# Shaping a nanobody against Mini-ribonuclease 3

The target is Mini-ribonuclease 3 from Eubacteriales, possibly a single domain of it: MALTVLSEHEAGAYSPNVLAFYGDCVYELLVRREVVLRGNTNAGRLHDLAVEQVRASYQSKAVDVIEPMLTERETDILRRGRNAGGISVPKSAKPSEYRRATALETLFGYLSLSGQEERIEMLFSAICEALPV

The starting binder is a nanobody (VHH): QLQLVESGGGLVQPGGSLRLSCAASGFTFSSYFMAWVRQPHGKGLEYIATILLDGSRKYYSDSVKGRFTISRDNAKNTLYLQMNSLKPEDTAMYYCARLAGKDGPGTNYKGQGTQVTVSS

This is the structural model for those sequences.
Amino acid sequence: MALTVLSEHEAGAYSPNVLAFYGDCVYELLVRREVVLRGNTNAGRLHDLAVEQVRASYQSKAVDVIEPMLTERETDILRRGRNAGGISVPKSAKPSEYRRATALETLFGYLSLSGQEERIEMLFSAICEALPV
Amino acid sequence: QLQLVESGGGLVQPGGSLRLSCAASGFTFSSYFMAWVRQPHGKGLEYIATILLDGSRKYYSDSVKGRFTISRDNAKNTLYLQMNSLKPEDTAMYYCARLAGKDGPGTNYKGQGTQVTVSS
């Protein structure tokens, strides 16, 4: 089923917090799909592999991996997500890592709402290849 | 010593073609993502094409999509850019860049560049 696709301008007009809200789901879907397709193992192991890849510390490193290959627009979206106000950092997370993780989710939310599926696959593959678990 | 040496630039008429090469040495080439980056005179850098480790996954900017093709030969430690249907706005210095890979985030190394000039 084809989902409604926004223009880049329309998708970019959403607040960073809204984009990250959606992007959290987009990114986790990619992670869960990846660990399932990687190989046959039990559900406890799949859960552990997925948790490792959605940790703020892992996602912060993922930003380092993809940032040099981002367009000017994507870099702006990432920066807006990193600098967004009104976000509560969990006590268990480092503030800088959490904000960078939120920035990553903001970017993936933006890409997904604007229908950029090939771009999402490319960036996610780069992250997985650079930061294996 | 890590080295990236670009070649294949030159003067070409609009609509023409060029093939750029980048010879890599001093690191495990197949372990790193690679990119072509260009810089028109007096302007900022533009990442125009990116290729992952085995060459099967590629990304292009909208400005070159459909006209340029990035490829790599990991056995020869060489990165390529086939440029077709060249336009005056493609005139720039072209750089090969090493990005992240199996060993973690890259250092964004780029070579000395090769000049491409598209003019009548």

The site of interest is mostly helical. One stretch of the target supplies K61, D64, V65, P68 and M69. Another supplies R119, E121, M122, S125, A126, E129 and A130, followed by the loop residues L131 and P132. Together they offer a mix of hydrophobic surface and charged side chains.

All structures and binding effects described here are computed, not measured. Residues are numbered sequentially along each chain, without an antibody numbering scheme. Each trial makes its swaps on the best design so far, initially the starting nanobody, whose position on the target cannot be modelled with confidence.

## Trial 1: T50L

The swap T50L, at the edge of the binder's second binding loop (CDR2), is predicted to impair binding. Leucine replaces a small, hydroxyl-bearing side chain with a larger, greasier one. Neither version has a reliable pose, so contacts cannot explain the result.

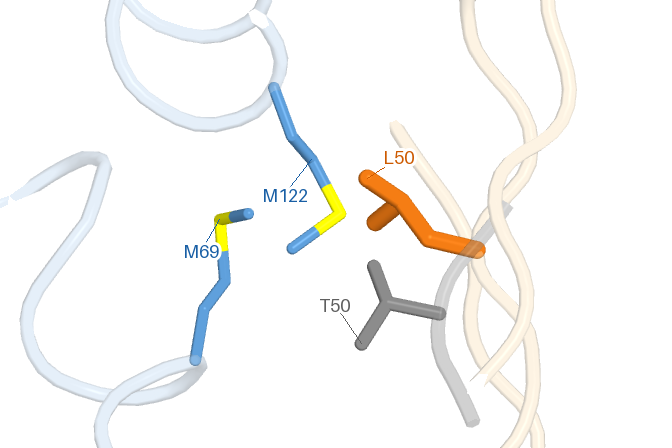
T50L near target M69 and M122, with the old side chain in gray, the new one in orange and target residues in blue. In every panel, a dashed line is a polar contact in that particular model; the description keeps to bonds found in a majority of the models.

## Trial 2: L52V/R57K

Making L52V/R57K in CDR2 gives a predicted loss. Both swaps are conservative: valine is a shorter hydrophobe, and lysine keeps the positive charge with fewer ways to form hydrogen bonds. The pose remains uncertain, and the two effects cannot be separated.

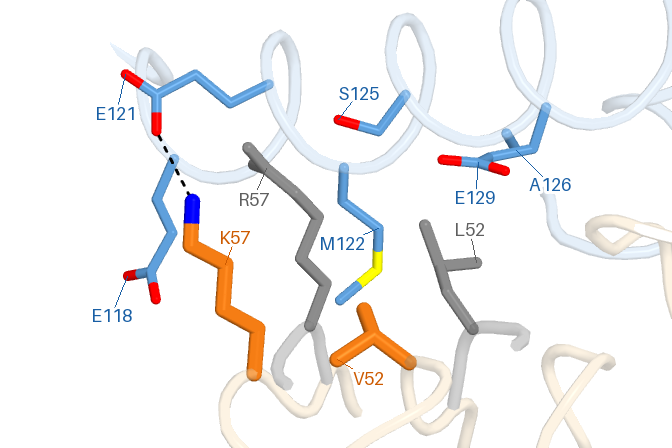
L52V/R57K with target E118, E121, M122, S125, A126 and E129.

## Trial 3: L53Y

With L53Y, predicted affinity decreases. This CDR2 position trades an aliphatic side chain for a broad aromatic ring with a polar tip, but there are no dependable contacts to compare. Leucine stays.

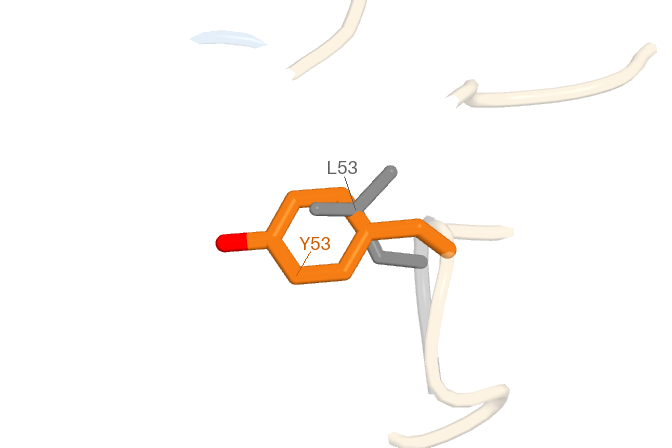
L53Y, with the old binder laid onto the new pose and no target residue close enough to draw.

## Trial 4: F33I/L99V

The pair F33I/L99V is expected to hurt. It shrinks hydrophobic side chains in the binder's CDR1 and CDR3, and both replacements branch close to the backbone. The binding geometry is still unsettled, and neither swap can be blamed alone.

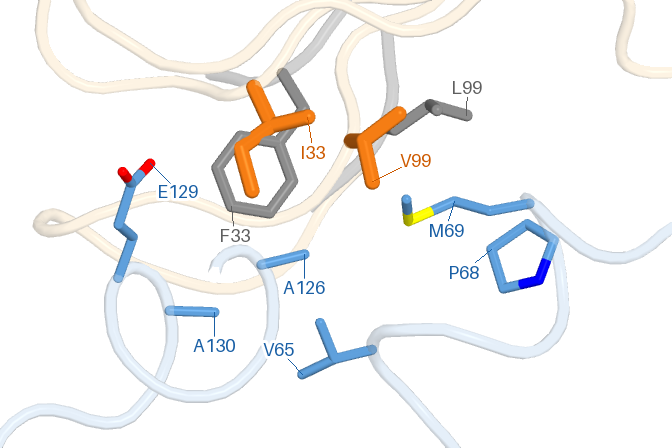
F33I/L99V with target V65, P68, M69, A126, E129 and A130.

## Trial 5: R57Y

The R57Y variant is predicted to bind more weakly. CDR2 gives up a flexible, positively charged side chain for a neutral ring. Charge or shape could matter, though without a trustworthy pose the cause stays open.

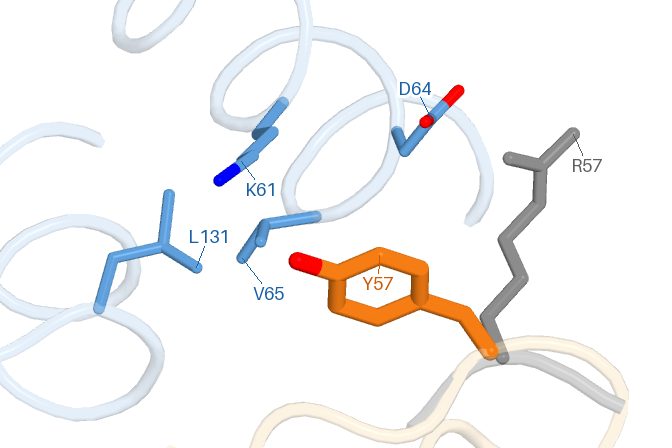
R57Y, with the old binder laid onto the new pose, near target K61, D64, V65 and L131.

## Trial 6: F33K

F33K brings a predicted loss. Lysine puts a charge where CDR1 had an aromatic ring, which could be costly if the position needs to be buried. No well-defined complex is available to confirm that reading.

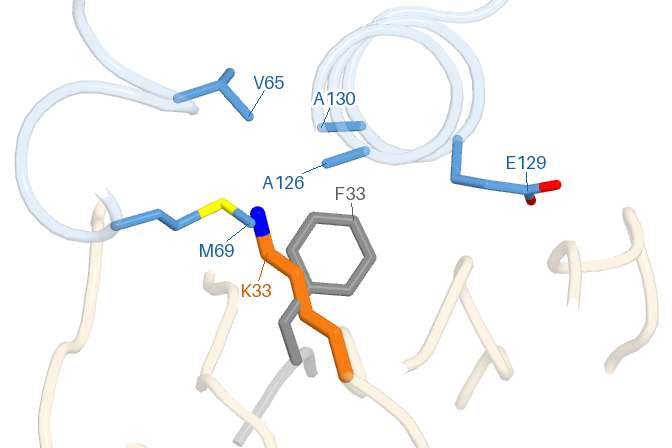
F33K with target V65, M69, A126, E129 and A130.

## Trial 7: G101E

In CDR3, G101E is predicted to impair binding. Glutamate adds a negative charge and removes glycine's unusual backbone freedom. Either might matter, but the binder's placement is too uncertain to tell.

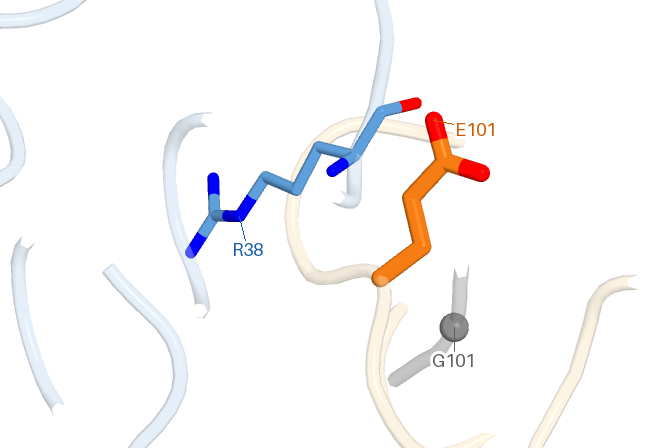
G101E, with the old binder laid onto the new pose, near target R38.

## Trial 8: F33W/G101L

Predicted affinity decreases with F33W/G101L. Both swaps add bulk, through a larger ring system in CDR1 and a hydrophobic side chain in CDR3. The extra surface does not settle the binder on the target, and the pair is dropped.

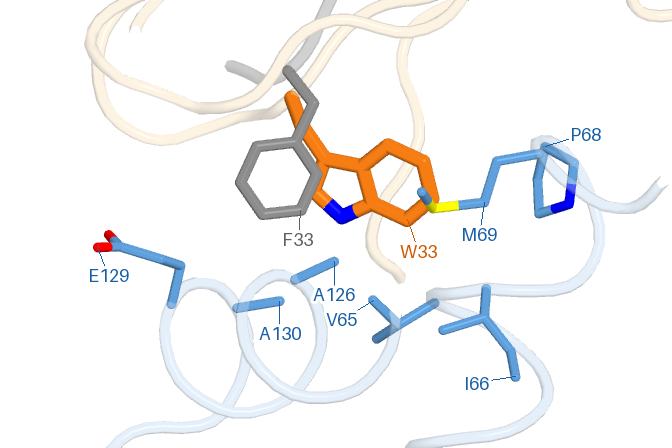
F33W with target V65, I66, P68, M69, A126, E129 and A130.

## Trial 9: A100L

A100L is expected to hurt. It extends a methyl group in CDR3 into a larger, more flexible hydrophobe. Again, neither design offers reliable contacts to account for the difference.

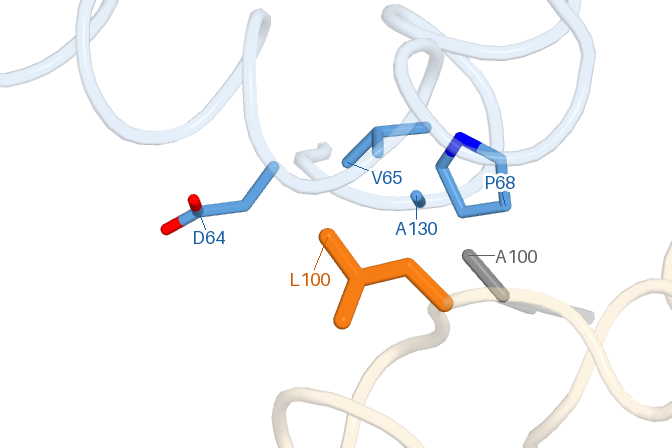
A100L with target D64, V65, P68 and A130.

## Trial 10: F33G

With F33G, the nanobody is predicted to bind more weakly. Glycine removes the side chain entirely and may loosen CDR1, although the pose is too doubtful to show what is lost. The starting nanobody remains the best design so far.

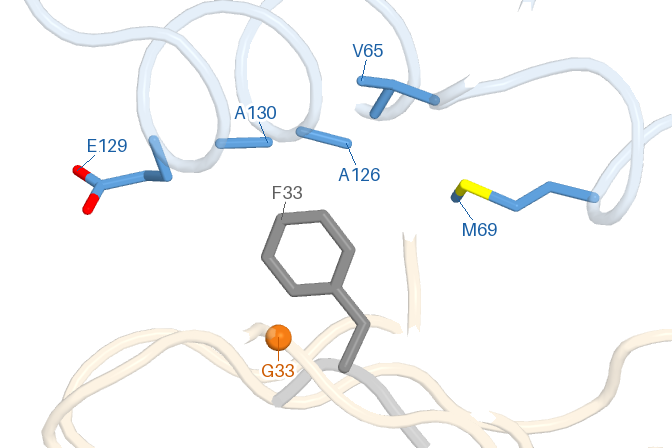
F33G with target V65, M69, A126, E129 and A130.

## Trial 11: A100P

A100P is predicted to improve binding. Where the alanine design had no clear placement, this one adopts a confident pose, with binder P100 resting against target V65 and P68.

Proline's ring restricts the backbone and offers a compact nonpolar surface to these two nonpolar partners. Since leucine here was a predicted loss, the benefit plausibly comes from loop shape or a close fit more than from hydrophobicity alone. A100P is carried forward.

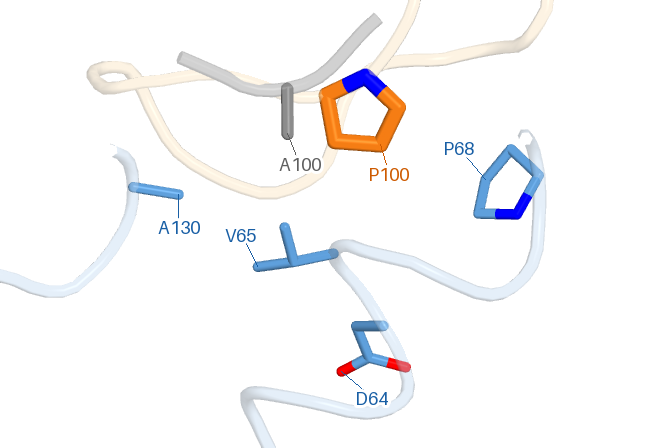
A100P with target D64, V65, P68 and A130.

## Trial 12: L53R

Adding L53R gives a predicted loss. Binder L53 lies against target E129 and makes a backbone hydrogen bond to it. Arginine might seem a natural partner for that glutamate, yet the variant can no longer be placed with confidence. The best design so far keeps its leucine.

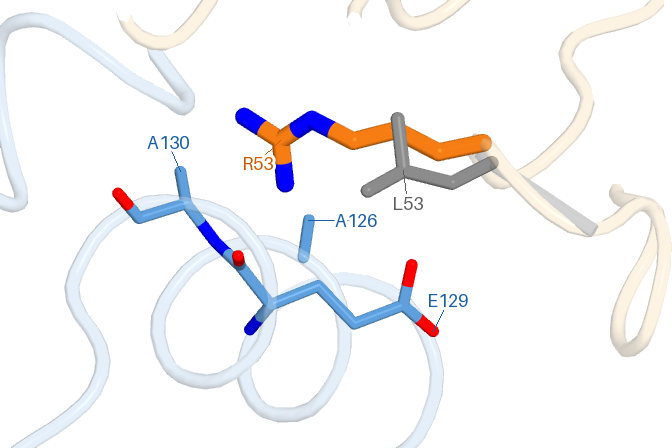
L53R, with the variant laid onto the earlier design's pose, near target A126, E129 and A130.

## Trial 13: F33L/Y59D

F33L/Y59D produces a large predicted gain. Binder F33 touched target M69, A126, E129 and A130, while the smaller L33 keeps only the alanines. Just past CDR2, binder Y59 lay against target R119 and M122. Its replacement, D59, forms a salt bridge with R119, keeps the M122 contact and also meets M69.

The interface adjusts elsewhere too. Binder T50 shifts from target M122 to M69, and binder P100 from target V65 and P68 to D64. Binder K102 gains a hydrogen bond to the backbone of target P132.

A charge pair and a trimmer hydrophobe may together let the nanobody seat better, but their contributions cannot be separated. Both swaps join A100P in the best design so far.

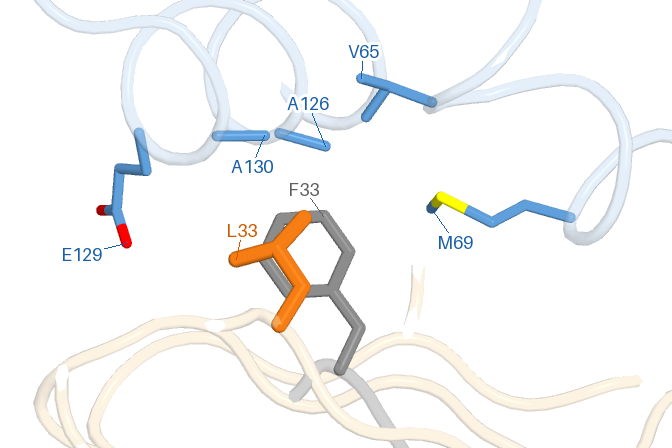
F33L with target V65, M69, A126, E129 and A130.

## Trial 14: L53R

On this updated background, L53R is predicted to impair binding severely. This time binder R53 does form a salt bridge with target E129 and still packs against it, but the backbone hydrogen bond is gone. Binder L52 also loses target S125 and binder D59 loses target M69, while binder T50 regains target M122.

The salt bridge apparently does not pay for the disturbed fit around it. Exposed charges are already well served by water, so pairing them often earns little. Leucine is retained.

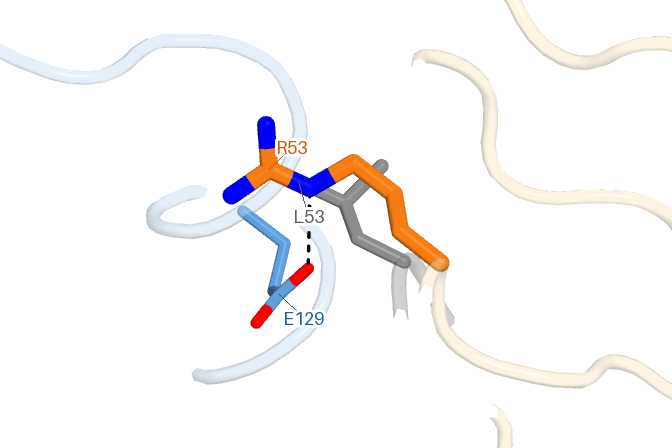
L53R with target E129.

## Trial 15: K102E

K102E leaves predicted affinity about the same. Binder K102 made a backbone hydrogen bond to target K61, leaned on target L131 and P132, and hydrogen bonded to the backbone of P132. E102 exchanges all of this for a salt bridge with K61.

The two arrangements seem roughly equivalent, suggesting that this part of CDR3 can find a partner with either charge. The best design so far keeps lysine.

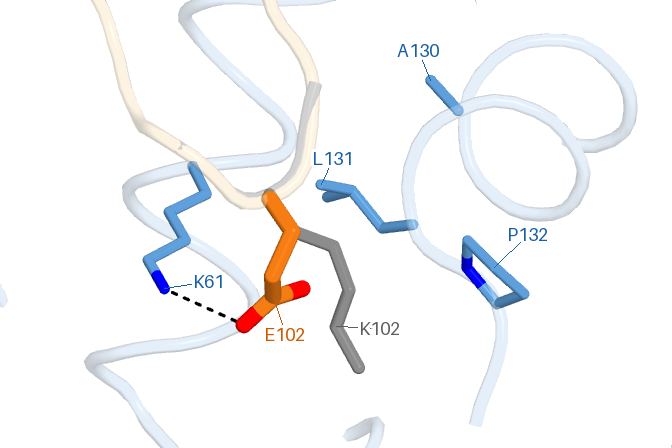
K102E with target K61, A130, L131 and P132.

## Trial 16: R57H/G101M

With R57H/G101M, predicted affinity decreases sharply. Binder R57 hydrogen bonded to target S125, whereas the shorter H57 finds no lasting contact. Binder M101 only grazes target A130 and L131, as glycine did, and binder D59 loses its contact with target M69.

The missing hydrogen bond is one plausible cause, and reduced backbone freedom in CDR3 is another. This trial cannot distinguish them, and neither swap is kept.

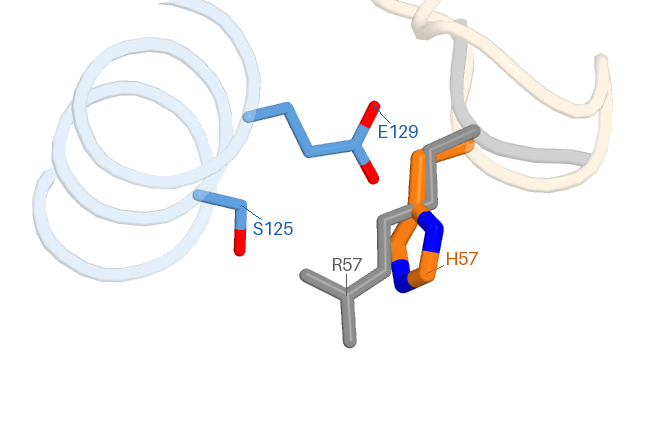
R57H with target S125 and E129.

## Trial 17: P100I

The P100I variant is predicted to bind far more weakly. Binder P100 sat against target D64, but isoleucine only skims target D64, V65 and A130. Nearby, binder K102 loses its hydrogen bond to the backbone of target P132.

Proline now ranks above both alanine and isoleucine, and leucine ranked below alanine. That pattern suggests the ring holds CDR3 in a useful shape that hydrophobic bulk cannot reproduce. Proline stays.

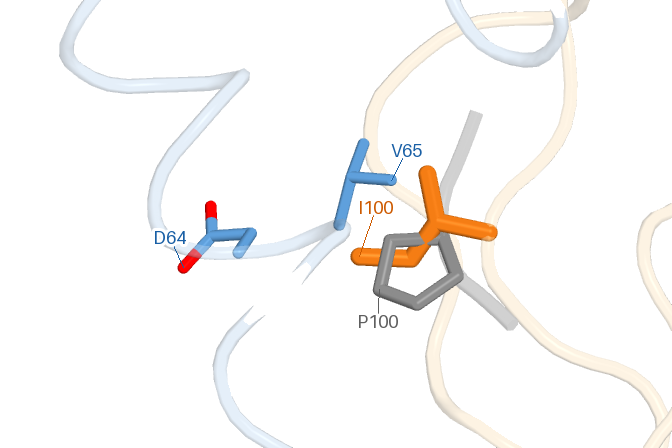
P100I with target D64 and V65.

## Trial 18: N108T

N108T, toward the end of CDR3, is expected to help. Asparagine and threonine both merely brush target P68, so direct contact does not explain the result. Elsewhere, binder P100 regains target V65, and binder K102 forms a backbone-to-backbone hydrogen bond with target A130. Binder L52 gives up its contact with target M122.

Threonine may act indirectly, with its branched side chain adjusting how the loop lies. The swap is carried forward.

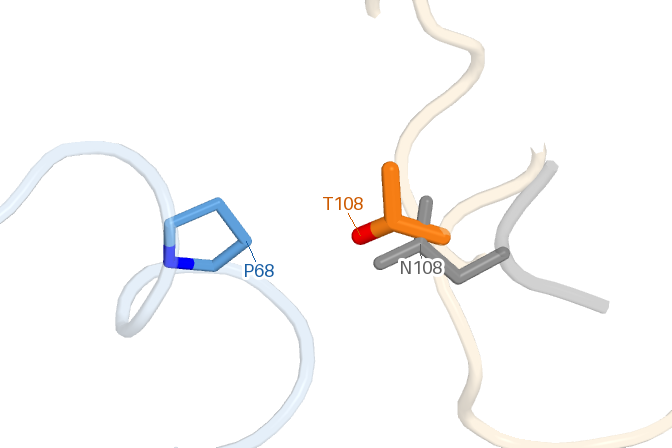
N108T with target P68.

## The resulting design

The best design overall carries F33L/Y59D/A100P/N108T. It is predicted to bind far more tightly than the starting nanobody, and its interface is modelled with confidence.

Its sequence is: QLQLVESGGGLVQPGGSLRLSCAASGFTFSSYLMAWVRQPHGKGLEYIATILLDGSRKDYSDSVKGRFTISRDNAKNTLYLQMNSLKPEDTAMYYCARLPGKDGPGTTYKGQGTQVTVSS

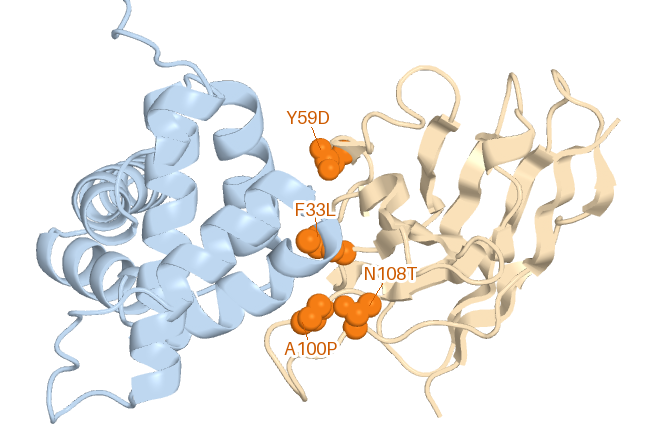
The whole final complex, with the target in pale blue, the binder in pale orange and side chains that differ from the start as orange spheres.

## What this target wants from a binder

The predictions favor moderately sized hydrophobic side chains against the target's helices. Binder L33 covers target A126 and A130, binder L52 lies along target S125, A126 and E129, and binder L99 meets target P68. Binder Y47 and T50 both contact target M69. Leucine at binder position 33 is supported only in combination with Y59D.

Among polar contacts, the favored design pairs an acidic binder D59 with target R119 and uses the long binder R57 to hydrogen bond with target S125. It keeps leucine at binder position 53, along with the backbone hydrogen bond to target E129.

In CDR3, the predictions appear to favor shape over size, with proline at 100 against target D64 and V65, glycine retained at 101 and threonine at 108. Binder K102 hydrogen bonds to the target backbone at A130 and P132, although glutamate did about as well where it was tried.

The clearest things to avoid, by these predictions, are arginine at binder position 53, despite the nearby negative charge, and leucine or isoleucine at 100. The swaps F33K, F33G, T50L, L53Y, R57Y and G101E are also predicted losses, though they were tried only on a design with an uncertain pose.